Antibody variants against mouse RNA-binding protein 12B-A

The starting design is an antibody Fv with no reliably predicted position on its target, a sequence from mouse RNA-binding protein 12B-A (Rbm12b1). All structures and binding outcomes here are computed predictions, with nothing measured experimentally.

Target sequence: FYVHLKNLSLNTNKRDLRNLFRDTDLTNDQIKFVYKDERRTRYAFVMFKNQKDYNTALGLHKTVLQYRPVLIDPVSR

Starting design: VH: QVQLVQSGAEVKKPGASVKVSCKGSGYTFEDYYMHWVRQAPGQRLEWIGMINPSSGSTRYNQKFKGRVTLTVDISASTAYMELSSLRSEDTAVYYCARWEVFYDAFDIWGQGTLVTVSS VL: DVVMTQSPLSLPVTPGEPASISCRSSQSLVWSDDNTWLNWYLQKPGQSPQLLIYGVSNRFSGVPDRFSGSGSGTDFTLKISRVEAEDVGVYYCMQSTRQPYTFGQGTKVEIK

Computed backbone of the complex, before any changes:
């Protein structure tokens, strides 16, 4: 169960995402920031271990984190 | 409203250095990469390099490596480009441009700073 | 470096007529996640460049829908469905897939 996070602040870290998804069982190894040319992008992938946590995460779509609404989209693969 | 305001025009002799400032306002300065681009008279736009304001990390076009230094002052929301060992072919308008990583593009440009290098 | 080549370099147009600008890259602009980072900028006379199109075909905020971008791989096109007087200036394609980022030569669009 993967979601694609978009529009992240470049200063968002894994602790910030664990706090955003605090109603789920999320650990650092489930979070992957996307890099281009070894530089941060505004994208990350997050894997959830069960459907409940995945649905909880999708429900946080457009929640503001560090002054930016985080876009949360399902990933089919 | 989001703006980038650059320092005024400069006239320099060959071998000198120039430092152009770029003040950002209306946004979180450290949340965007700052790039520098130049345009010599009648020439295409040319990418110089970039800086991450949060970390100070830089990337330079190899054409300018060794002559260009990019810095920031976060407390002043200001980026700087210093170009040394100036030559006549460095005569150009120098732009700072805000990089929006979401678009992977320059979404806001400064007004440009004309640097003239002549003997 | 990725070489960007535009054609035509000069494009006189009659107001209300369509315009089409071609851009070619010396290498594929496809990035590893299926994104293609090809942008279009307009530099109006006496102004700084402004973003029109990002990621091949996406209009930037406030850009009229008469502007459209298309293409893939190494071949890209900017179309203006009906040219207006405010559209005059130099259009640049730019790739941001690989550093150093590179621009085309520019296409000067002017009213005849």

The prefixes H: and L: mark the binder's heavy and light chains, and residues without a prefix belong to the target. Numbering is sequential along each chain. Each mutant is built on the best design so far, called the reference, and compared with it.

What does H:D31Y + H:M50D do, at CDR-H1 and CDR-H2 positions whose starting contacts are uncertain? It is computed to be probably unfavorable, and the start remains the reference. The mutant also lacks a dependable pose, so contacts cannot explain the result.

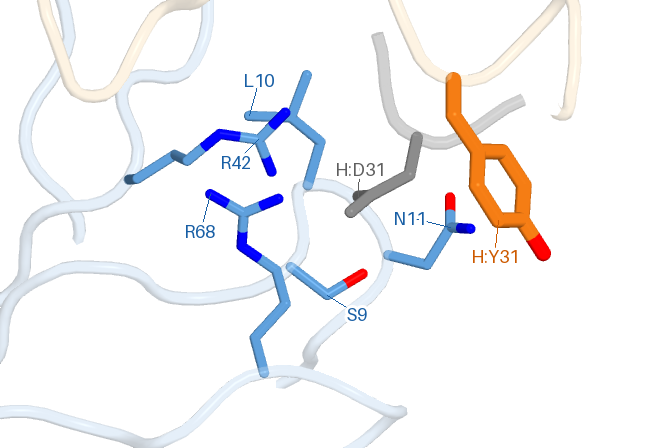
H:D31Y is shown with the old side chain in gray, the new one in orange, and target residues S9, L10, N11, R42 and R68 in blue. Only one of the repeated predictions is pictured each time, with dashes for its possible hydrogen bonds; the discussion ignores those that don't recur across predictions.

How does H:V101I + H:F102S + L:Q99E fare, changing CDR-H3 and CDR-L3 residues that likewise have no clear partners? It is predicted to diminish binding and is set aside. The binder's placement stays uncertain, and none of the changes can be blamed individually.

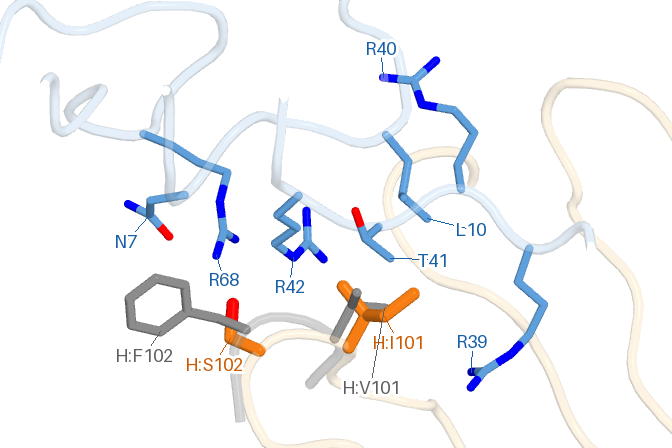
H:V101I and H:F102S are shown with target residues including N7, L10, T41 and R42.

What follows from H:E30F + H:M50E + L:S96G, in CDR-H1, CDR-H2 and CDR-L3, again with no established contacts to go on? The combination is computed to be favorable and becomes the reference. A defined pose appears: H:F30 rests against N11, H:E50 forms a salt bridge with R39, and the backbone of L:G96 hydrogen-bonds to K36. Pairing an acid with arginine plausibly helps anchor the binder, but the gain belongs to the three changes together.

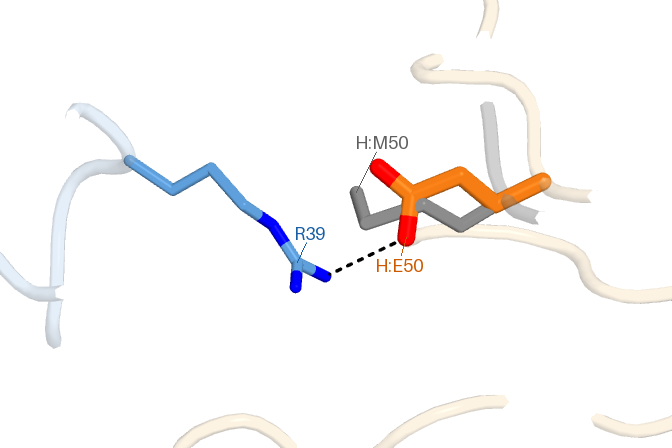
H:M50E is shown with target residue R39.

H:F30 touches N11, H:Y32 in CDR-H1 hydrogen-bonds to R68, and the L:G96 backbone bonds to K36, so what does H:F30E + H:Y32H + L:G96S do? It is predicted to diminish binding greatly, and the reference stands. The pose becomes uncertain. Histidine may be too short to replace the tyrosine hydroxyl, although either return to a starting residue could also be responsible.

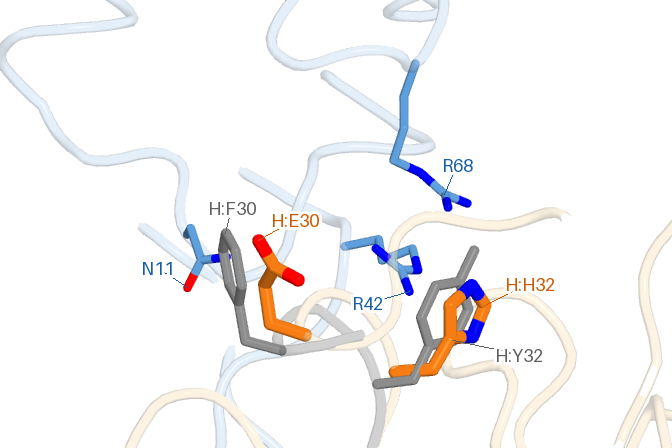
H:Y32H and H:F30E are shown with target residues N11, R42 and R68.

What about H:F30E + H:F102W + L:G96S, which combines the same reversions with a larger ring at a CDR-H3 position lying against N7 and Y43? This is computed to be strongly unfavorable and is dropped. No trustworthy pose remains. Tryptophan might crowd the site, but its effect cannot be separated from the reversions.

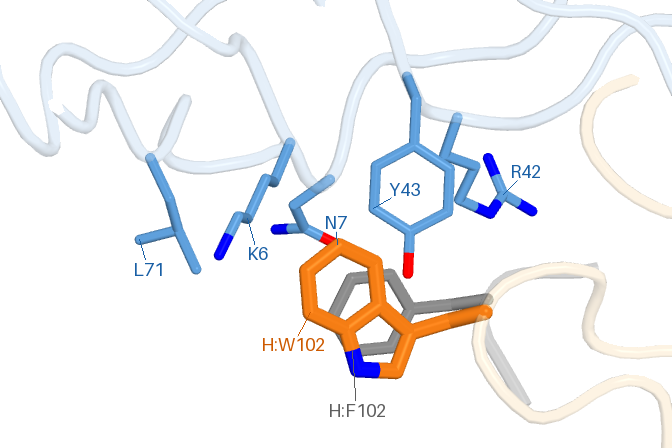
H:F102W is shown with target residues K6, N7, R42, Y43 and L71.

How does H:F30E + H:E50Q compare, replacing the ring beside N11 and the acid paired with R39? Predicted binding diminishes sharply, so the reference is retained. The binder cannot be placed reliably, even with L:G96 present. Neutral glutamine cannot form a salt bridge, which may contribute. H:F30E is common to this mutant and the previous two, suggesting that the phenylalanine matters without proving it.

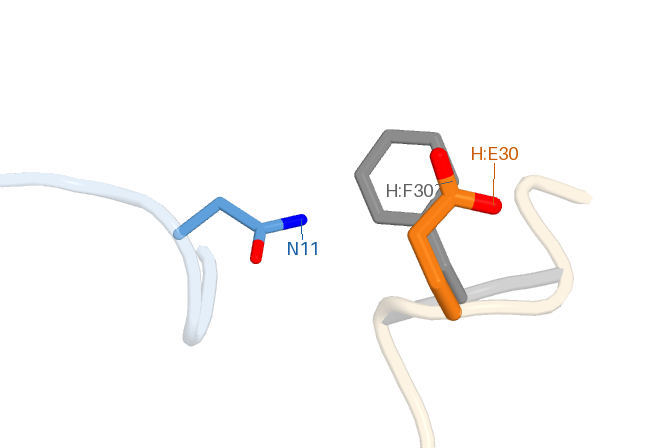
H:F30E is shown with target residue N11.

H:V101 in CDR-H3 sits against L10 and T41, so what happens when H:V101A trims it to a methyl group? The change is predicted to boost binding greatly and is carried forward. Alanine contacts R42, and the backbone of neighboring H:F102 gains a hydrogen bond to Y43. Removing the branched side chain probably lets the loop settle where its backbone can engage the target.

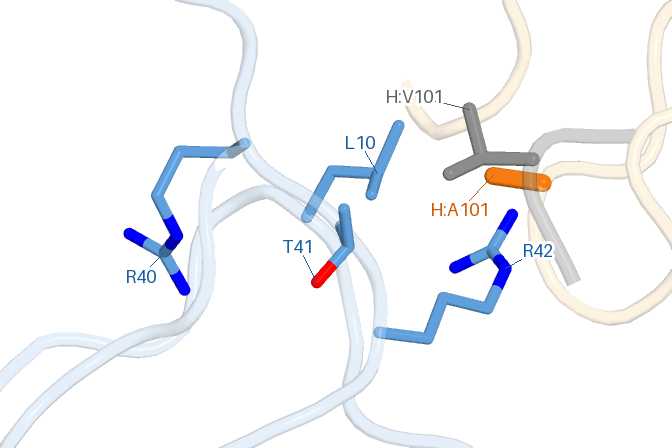
H:V101A is shown with target residues L10, R40, T41 and R42.

What is the effect of H:Y32E, which puts an acid in place of the tyrosine hydrogen-bonded to R68? It is computed to be highly unfavorable, and tyrosine stays. The mutant has no dependable pose. Glutamate can pair with arginine in principle, but it may lack the reach and flat surface that this position needs.

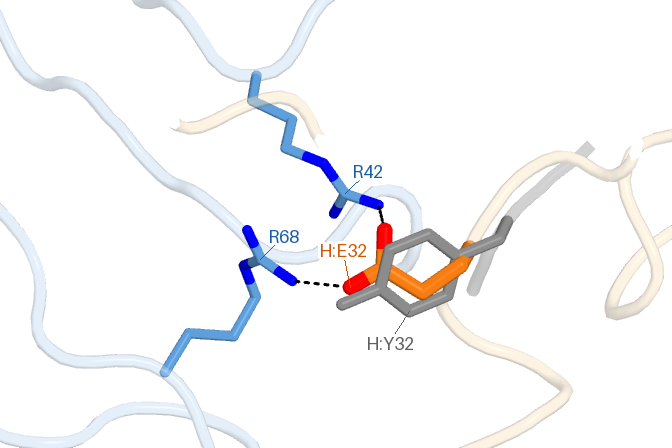
H:Y32E is shown with target residues R42 and R68.

And what if H:Y32P replaces that same partner of R68? This too is computed to be very unfavorable and is not kept. The placement is again unresolved. Proline has no hydroxyl and restricts the backbone, so it may distort CDR-H1. Both single substitutions point to a need for tyrosine's particular shape and hydrogen bonding.

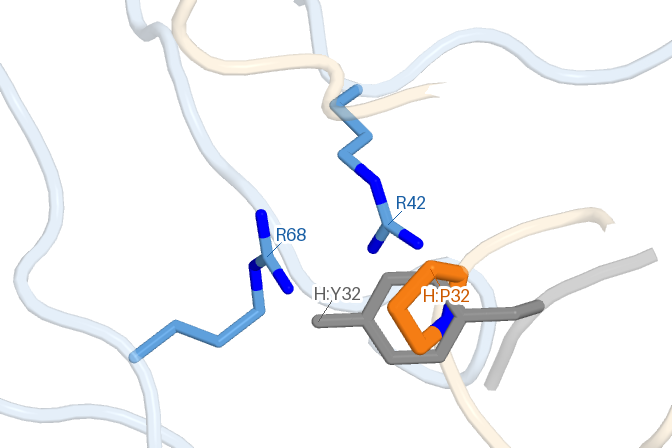
H:Y32P is shown with target residues R42 and R68.

H:E100 in CDR-H3 forms salt bridges with R42 and R68, so how does H:E100Y fare? It is predicted to diminish binding severely, leaving the reference unchanged. No clear pose emerges. The likely cost is the lost negative charge between two arginines, though the added bulk may also interfere.

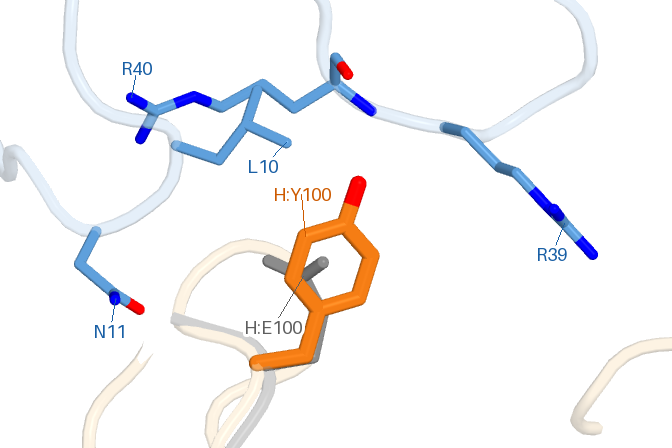
H:E100Y is shown with target residues L10, N11, R39 and R40, with the old binder overlaid on the new pose.

What does L:W37Y do in CDR-L1, where tryptophan lies against K36? It is predicted to boost binding, and this mutant becomes the reference. Tyrosine keeps the K36 contact, while L:W31 gains a contact with D37 and the L:T97 backbone gains a hydrogen bond to K36. The smaller ring may allow the surrounding light-chain loops to fit more closely.

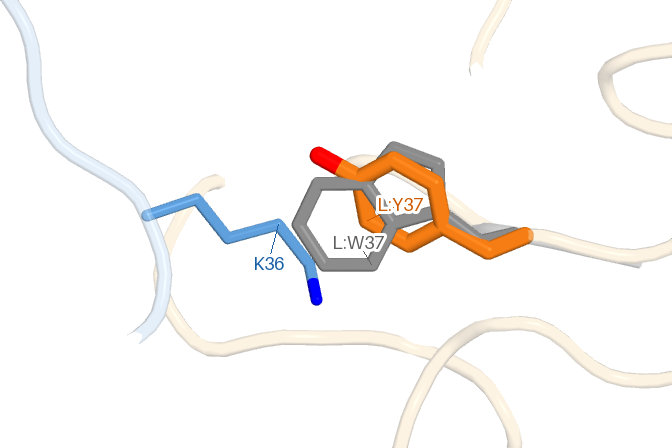
L:W37Y is shown with target residue K36.

With L:W31 in CDR-L1 now touching K36 and D37, what comes of L:W31K? The change is computed to be strongly unfavorable, so tryptophan is retained. The binder loses its well-defined position. Lysine could in principle pair with D37, but it gives up a broad packing surface and may be repelled by K36.

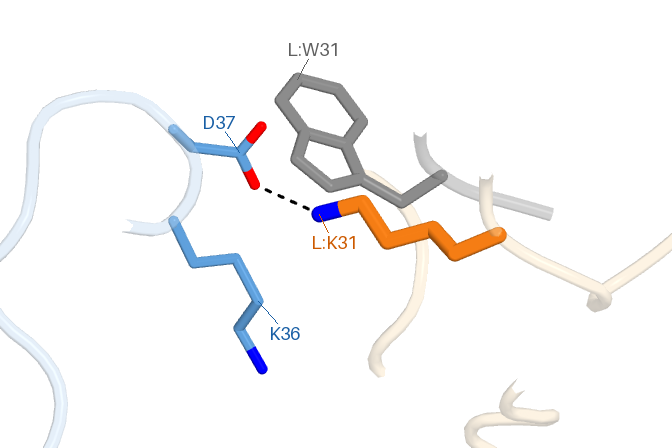
L:W31K is shown with target residues K36 and D37.

How does the design respond to H:A101N, at the alanine beside R42? Binding is predicted to diminish greatly, and alanine stays. There is no reliable pose to inspect. Asparagine and valine both rank well below alanine despite their different polarity, which suggests that space is limited here.

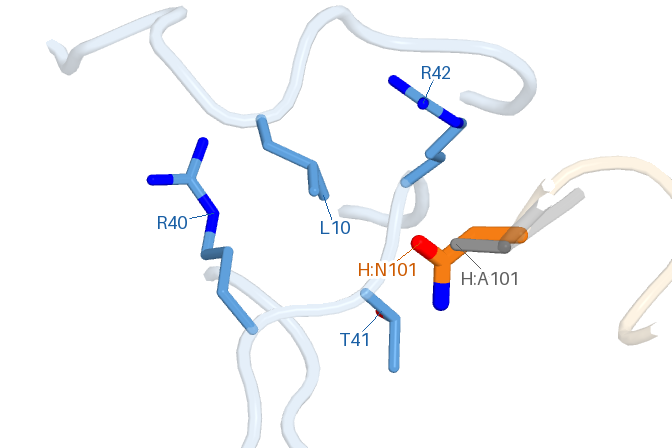
H:A101N is shown with target residues L10, R40, T41 and R42.

What happens when H:E50Y exchanges the acid bridging to R39 for an aromatic ring? It is computed to be unfavorable and is not adopted. Tyrosine lies against R39 and H:S54 gains a hydrogen bond to N11, but the R39 salt bridge is gone. H:R59 also loses its salt bridge with D37 and its hydrogen bond to that residue's backbone. These losses apparently outweigh the new contacts, even though H:R59 no longer sits close to the like charge of R39.

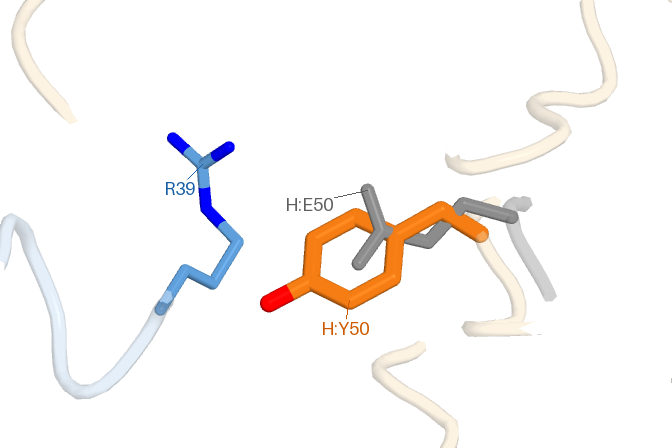
H:E50Y is shown with target residue R39.

The best design in the series is H:E30F + H:M50E + H:V101A + L:W37Y + L:S96G. It is predicted to bind far better than the start, and its interface is modelled with confidence.

Final design: VH: QVQLVQSGAEVKKPGASVKVSCKGSGYTFFDYYMHWVRQAPGQRLEWIGEINPSSGSTRYNQKFKGRVTLTVDISASTAYMELSSLRSEDTAVYYCARWEAFYDAFDIWGQGTLVTVSS VL: DVVMTQSPLSLPVTPGEPASISCRSSQSLVWSDDNTYLNWYLQKPGQSPQLLIYGVSNRFSGVPDRFSGSGSGTDFTLKISRVEAEDVGVYYCMQGTRQPYTFGQGTKVEIK

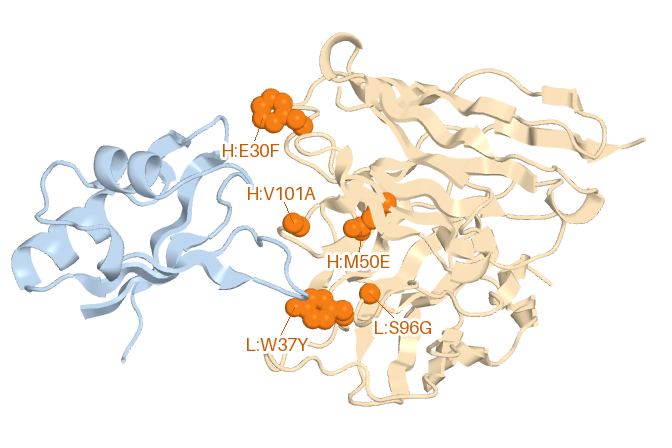
The final complex is shown with the target in pale blue, the binder in pale orange, and side chains that differ from the start as orange spheres.

Against this arginine-rich site, built largely from loops, the predictions favor well-placed acids surrounded by aromatic rings. H:E100 pairs with R42 and R68, and H:E50 with R39. H:D31 adds a salt bridge to R42 and hydrogen bonds to S9, N11 and the L10 backbone, while H:R59 pairs with D37.

Among the rings, single changes support H:Y32 at R68, L:W31 over K36 and D37, and tyrosine in preference to tryptophan at L:37. H:F30 against N11 and H:F102 against N7, Y43 and L71 belong to the favored design, but like H:D31 and L:G96 they are never varied alone. At H:101 the predictions favor the small side chain of alanine.

They argue against enlarging H:101, replacing the acids at H:50 or H:100 with tyrosine, putting proline at H:32, and trading the rings at H:32 or L:31 for a charge merely because an opposite charge lies nearby.